# A minibinder for a Paenibacillus LytTR family transcriptional regulator

Target: MSISVYCVRMDPVDNQVVCKNLDILNEVLFMGVTSRPVKKGVKAQYPPGIPMFVTAEATYFQLHSVESYQRMLLPHGFDLFHSSYLVNVPLVDRIEIGRYGNDAYFKGGGSIHVPVSRPKTEEYRQSCY

Starting binder: SEELERFREKLVRFARRVAKKNNPEARRFYRELIRIIRKYPINSIEFLEEIFIALLKGYEKLGEFEDDFEDLLADLRRVMREIEEEEAQ

All structures and outcomes here are computed predictions, and none has been measured.

## Helices 3 and 4

What follows from the binder substitutions L48->Y, G63->L, E70->Q and R77->N? L48 and G63 graze the target, E70 forms a salt bridge with its R36, and R77 lies against its G49 and I50.

Predicted binding is weaker, so the starting design remains the incumbent, the best so far. L63 of the binder now meets the target's K43, but neutral Q70 loses the salt bridge and N77 keeps only a hydrogen bond to the G49 backbone. Either loss could contribute.

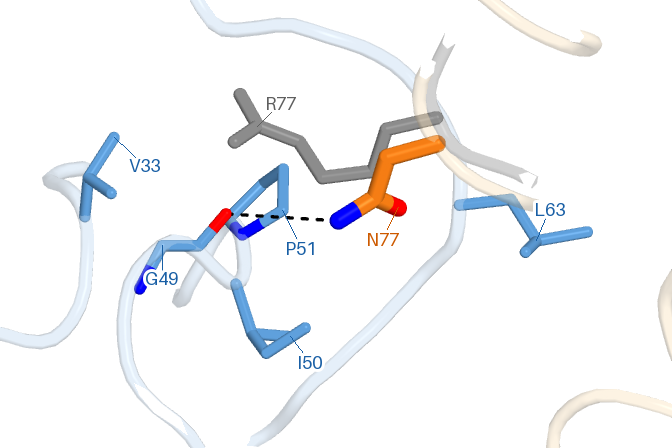
R77->N near the target's G49, I50 and P51, with the old side chain gray, the new one orange and target residues blue. Here and below, any dashes link polar atoms that lie close in one sampled model; the text counts only contacts that most of the models share.

How do L48->Y, I53->L, L56->I and A88->S fare? I53 rests on the target's V8 and L56 on its P47, while L48 and A88 are marginal.

The mutant is predicted to diminish binding. Both swapped hydrophobic residues keep their partners, but the binder's M80 leaves the target's H64. Altered branching may subtly disturb how the helices sit.

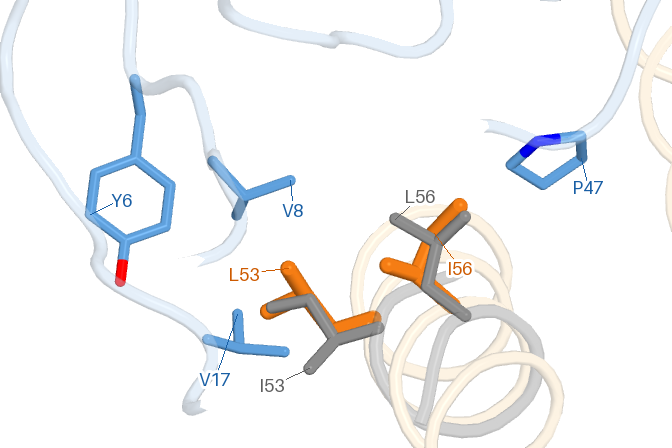
I53->L and L56->I near the target's V8 and P47.

What about F52->Y with A88->Y? F52 nestles among the target's I50, F61, Q62 and L63, whereas A88 just brushes its R71.

Predicted binding is much weaker, and no reliable bound arrangement emerges. Tyrosine's hydroxyl may be unwelcome in that largely nonpolar pocket, though Y88 could share the blame.

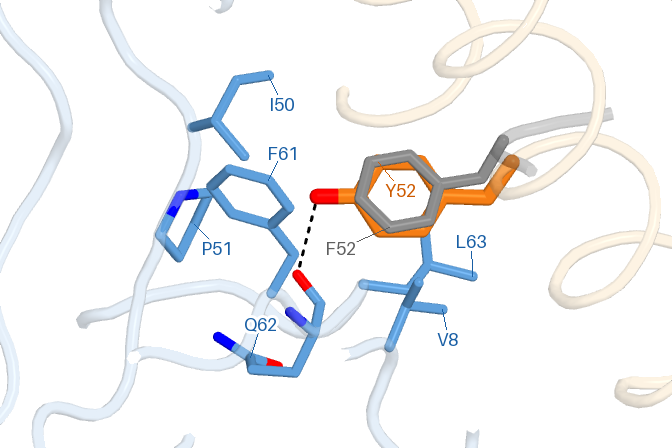
F52->Y among the target's I50, F61, Q62 and L63.

What happens with F52->I, L56->H and E84->I? Besides the F52 pocket and L56's contact with the target's P47, this affects E84's hydrogen bonds to the target's H64, S65 and S68.

These are predicted to diminish binding sharply, leaving the binder's placement uncertain. Isoleucine can neither mimic a flat ring nor hydrogen-bond through its side chain, and histidine adds polarity to a greasy contact.

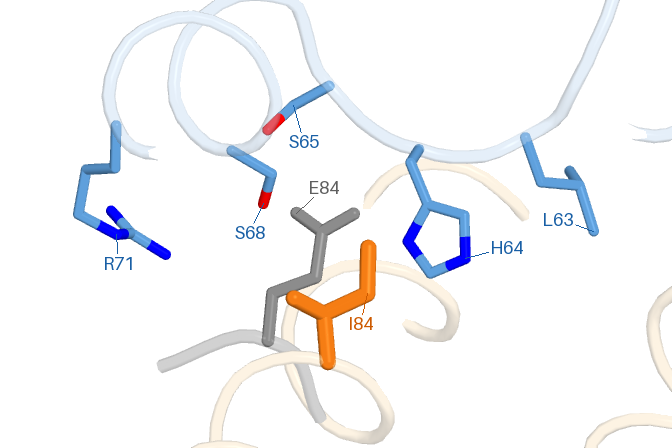
E84->I near the target's H64, S65 and S68, with the mutant laid onto the earlier pose.

Where do E49->D, F52->T and E84->S lead? E49 skims the target's L63, F52 fills its pocket and E84 bonds to its H64, S65 and S68.

Predicted binding is weaker. The binder shifts, with D49 hydrogen-bonding to the target's H64, T52 holding only its L63, and S84 losing the polar network. The new bonds may preserve a pose without making up for these losses.

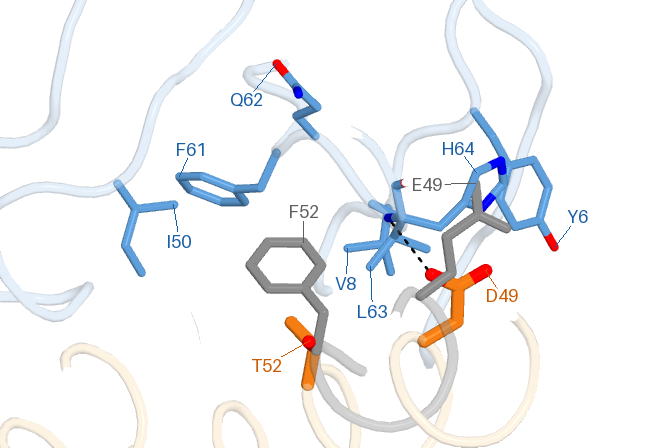
F52->T and E49->D near the target's F61, L63 and H64.

How does the binder respond to E49->M, E66->A and M80->Q? The glutamates are peripheral, but M80 leans on the target's L63 and H64.

The combination is predicted to diminish binding. The binder adopts a different pose, in which none of the new residues makes lasting contact. Methionine's nonpolar chain may have helped seat helix 4.

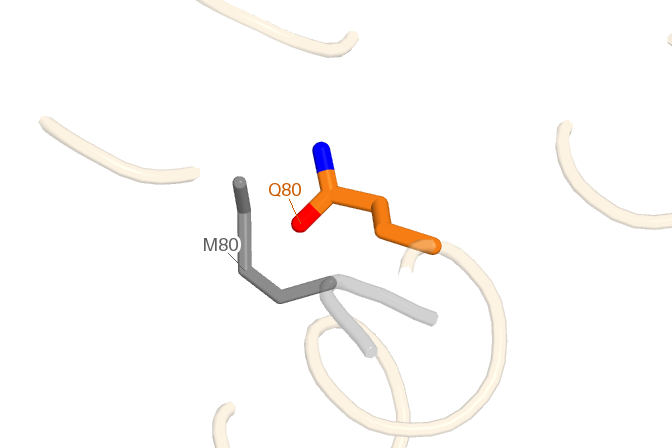
M80->Q, with the old binder laid onto the new pose and no target residue near enough to draw.

What comes of F52->W, L76->K and E84->F? F52 and L76 both touch the target's L63, and E84 bonds to the stretch just beyond it.

Binding is predicted to be far weaker, with no dependable docking. Tryptophan may overfill the pocket, lysine brings charge to a nonpolar patch, and phenylalanine cannot replace glutamate's hydrogen bonds.

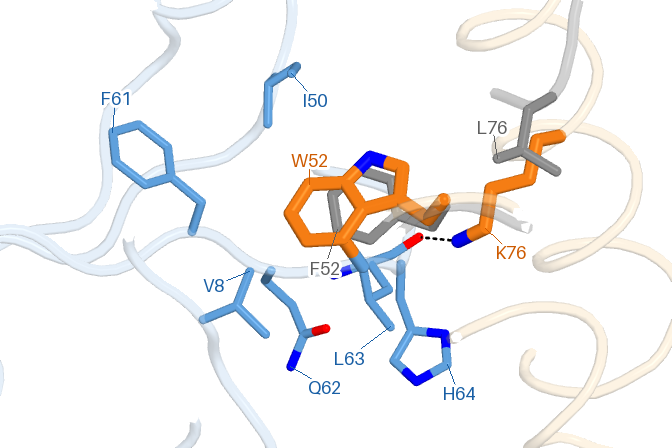
F52->W and L76->K near the target's I50, F61 and L63.

## The rim around the target's G49, N15 and P48

What do N23->E and R77->N do? N23 has no stable target contact, while R77 lies along the target's G49 and I50 and bonds to the G49 backbone.

Predicted binding is stronger, and this mutant becomes the incumbent. N77 keeps the backbone bond without the packing, and E23 stays off the interface, so the contacts do not explain the gain. Evidently N77, also in the first mutant, can be tolerated.

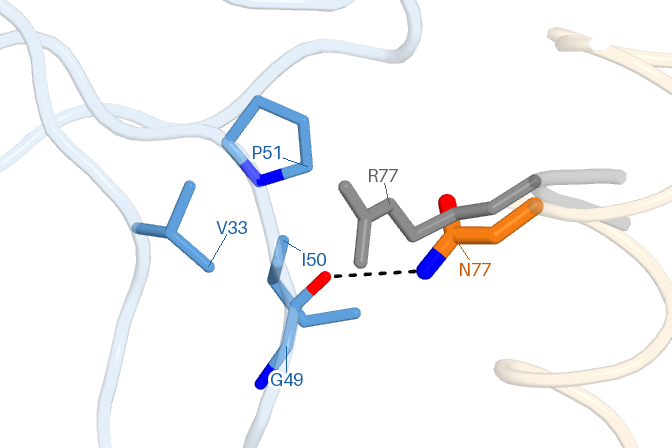
R77->N near the target's G49, I50 and P51.

And E60->A, N77->R and M80->Q? E60 touches the target's M10 and hydrogen-bonds to its N15, N77 bonds to its G49, and M80 covers its L63 and H64.

Together they are predicted to diminish binding. R77 regains packing, but A60 merely touches N15, and Q80 trades its packing for a hydrogen bond to H64. That trade may be poor, though it is not isolated.

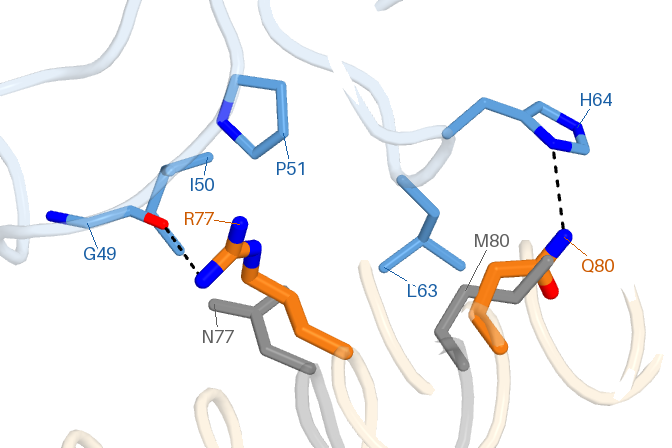
N77->R and M80->Q near the target's G49, I50, L63 and H64.

How do L48->Y, K57->L and K61->Y compare with the incumbent? K57 rests on the target's V17, L48 grazes its L63, and K61 hovers by its D14, N15 and Q16.

Predicted binding is weaker. L57 retains V17 and Y61 bonds to the N15 backbone, yet the binder's M80 loses the target's H64. That also happened in both earlier Y48 mutants, hinting that this ring disturbs nearby packing.

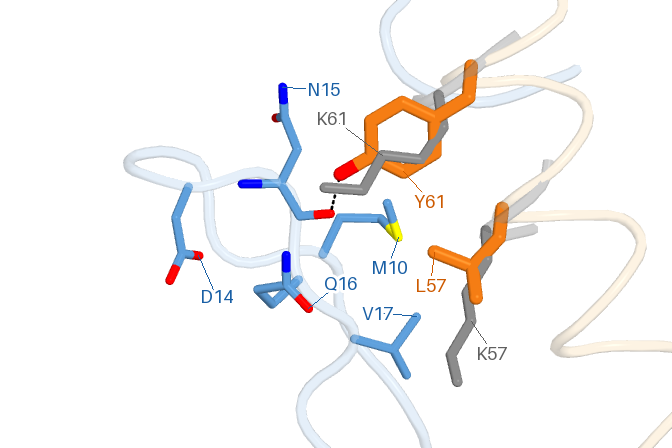
K57->L and K61->Y near the target's N15 and V17.

What results from K61->Q, E66->A, E70->V and M80->Q? K61 and E66 touch only lightly, E70 pairs with the target's R36, and M80 sits on its L63 and H64.

This set is predicted to diminish binding. V70 gives up the salt bridge but lies on the target's P47 and P48, while Q61 and A66 lose touch. Q80 both packs and hydrogen-bonds here, so contacts alone do not explain its recurrence in weaker predictions.

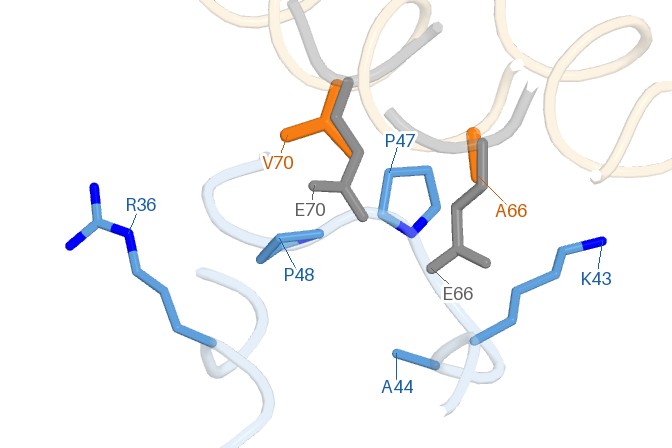
E70->V and E66->A near the target's R36, K43, P47 and P48.

What of I42->F, I45->E, E60->A and E70->I? I42 lies off the interface and I45 brushes the target's H64, while E60 bonds to its N15 and E70 to its R36.

The mutant is predicted to boost binding and takes over as incumbent. A60 packs on the target's N15 and I70 on its P48, while F42 and E45 add no contacts. The lost polar bonds are apparently dispensable, perhaps because water competes for them, but no single substitution can be credited.

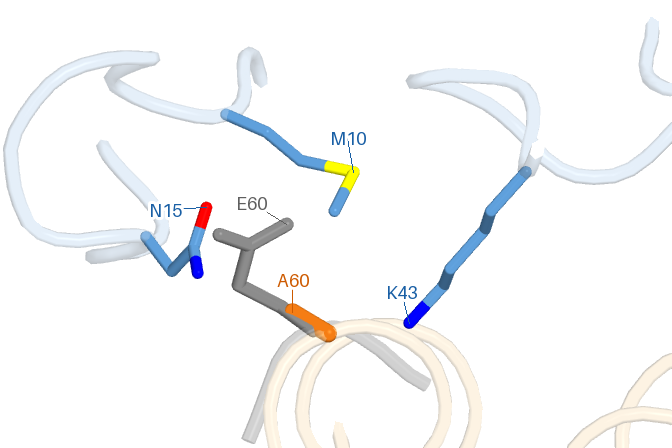
E60->A near the target's M10, N15 and K43.

## The pocket at the target's F61 and its surroundings

How do F52->K, L56->Q and I70->R turn out? The old residues occupy the target's pocket and cover its P47 and P48, respectively.

Predicted binding is far weaker, without a credible complex. Burying polar or charged groups against these surfaces probably costs hydration and returns little.

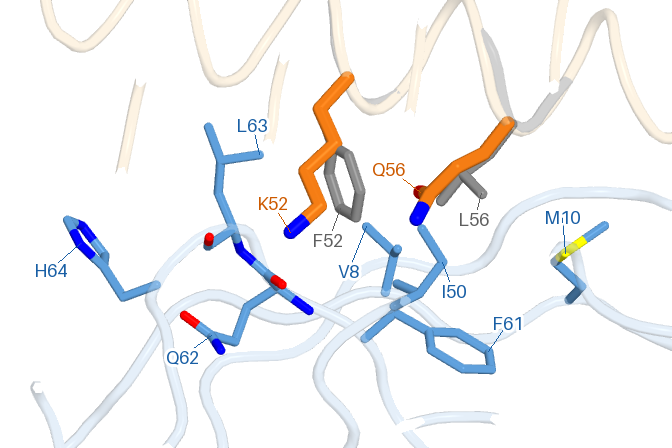
F52->K and L56->Q near the target's M10, I50 and F61, with the mutant laid onto the earlier pose.

What about F52->L, A60->I, K61->I and E84->L? F52 holds the pocket, A60 and K61 adjoin the target's N15, and E84 bonds to its H64 and S65.

They are predicted to diminish binding greatly, and no trustworthy pose is found. Hydrophobicity alone seems insufficient: leucine lacks phenylalanine's shape and glutamate's polar tip, and I60 may crowd its neighbors.

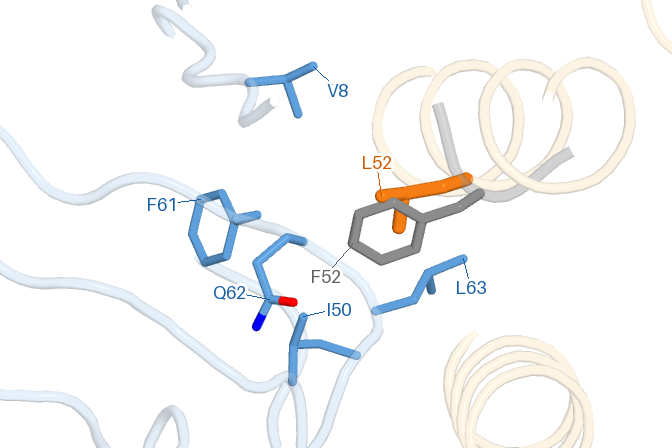
F52->L among the target's I50, F61, Q62 and L63.

What changes with N43->D, L48->R and N77->R? N43 is away from the target, L48 skims its L63, and N77 bonds to its G49 backbone.

Predicted binding is stronger, giving a new incumbent. R77 now lies on the target's P51 and reaches the backbone of its L63, while D43 and R48 add no contacts. The new bond may help, but arginine's mixed history at 77 suggests its value depends on the other substitutions.

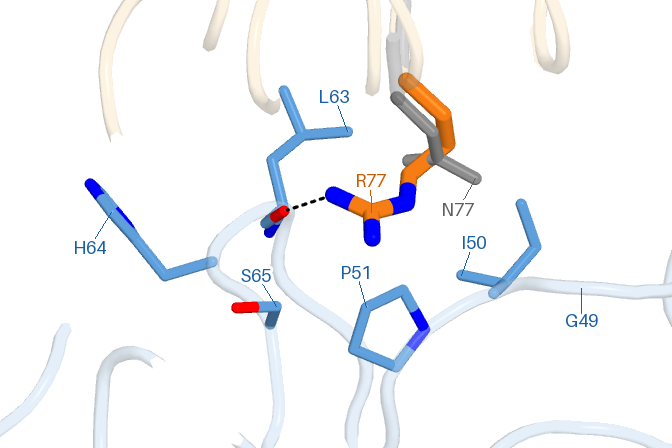
N77->R near the target's G49, P51 and L63.

## The edges at the target's Y6 and K43

How do E49->Q, K61->Q and D75->S fare? In this incumbent, K61 lies against the target's N15, and neither acidic residue makes a persistent contact.

The trio is predicted to boost binding and is carried forward. Q49 settles on the target's Y6, Q61 eases away from N15, and S75 stays clear. A neutral amide may suit the aromatic ring better than a carboxylate, although its effect is not isolated.

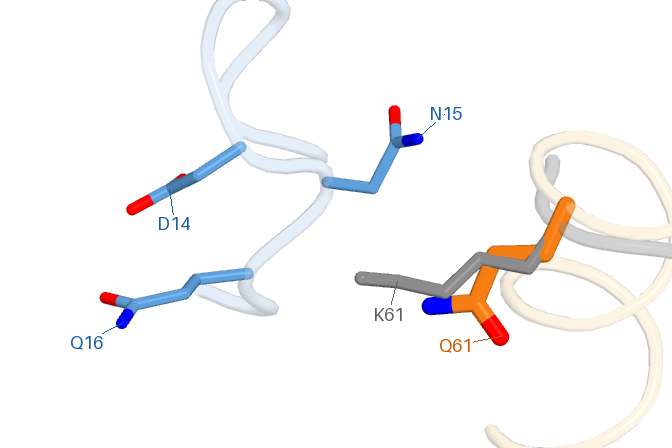
K61->Q near the target's D14, N15 and Q16.

What follows from R48->Y, Y59->F and E84->R? R48 grazes the target's L63, and E84 bonds to its S65. Y59 lies along its K43, A44, Y46 and P47, hydrogen-bonding to K43 and the A44 backbone.

Predicted binding is much weaker. F59 still packs nearby but loses both bonds, R84 switches from S65 to H64, and Y48 remains marginal. The missing hydroxyl and reversed charge are both plausible causes.

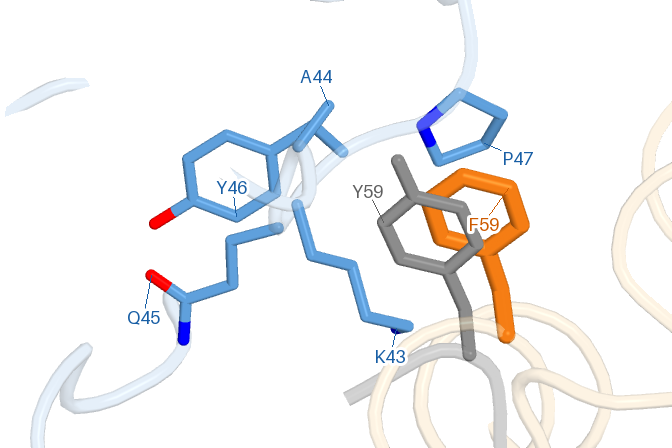
Y59->F beside the target's K43, A44, Y46 and P47.

## The whole interface

The best design carries N23->E, I42->F, N43->D, I45->E, L48->R, E49->Q, E60->A, K61->Q, E70->I and D75->S, with R77 restored. Its modelled interface is confident, and its predicted binding is much stronger than the start's.

Final binder: SEELERFREKLVRFARRVAKKNEPEARRFYRELIRIIRKYPFDSEEFRQEIFIALLKGYAQLGEFEDDFIDLLASLRRVMREIEEEEAQ

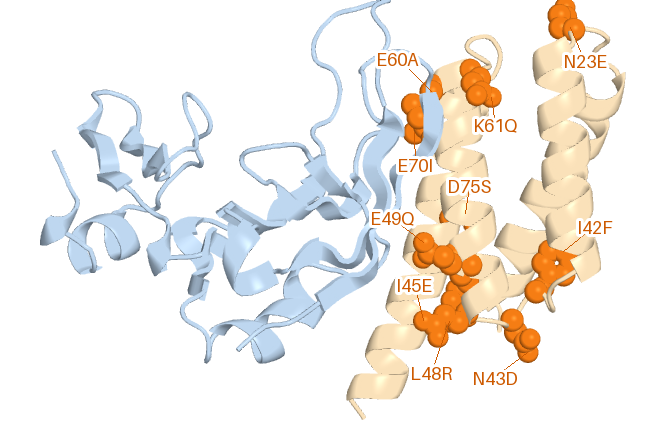
The final complex, with the target pale blue, the binder pale orange and side chains that differ from the start as orange spheres.

The predictions favor a nonpolar core on helices 3 and 4, centered on the binder's F52 in the target's I50, F61, Q62 and L63 pocket. Every mutant replacing it fares worse, though always alongside other substitutions. Around it, the binder's I53 covers the target's V8, L56 and L73 cover P47, I70 covers P48, and L76 and M80 cover L63.

At the edges, they favor the binder's Y59 bonding to the target's K43 and A44, and its E84 bonding to S65. The binder's Q49, small A60 and long R77 also fit, meeting the target's Y6, N15 and L63 backbone, respectively.

They disfavor mutants with polar or charged residues at binder positions 52, 56 or 76, tyrosine at 48, glutamine at 80, or any tested replacement for E84.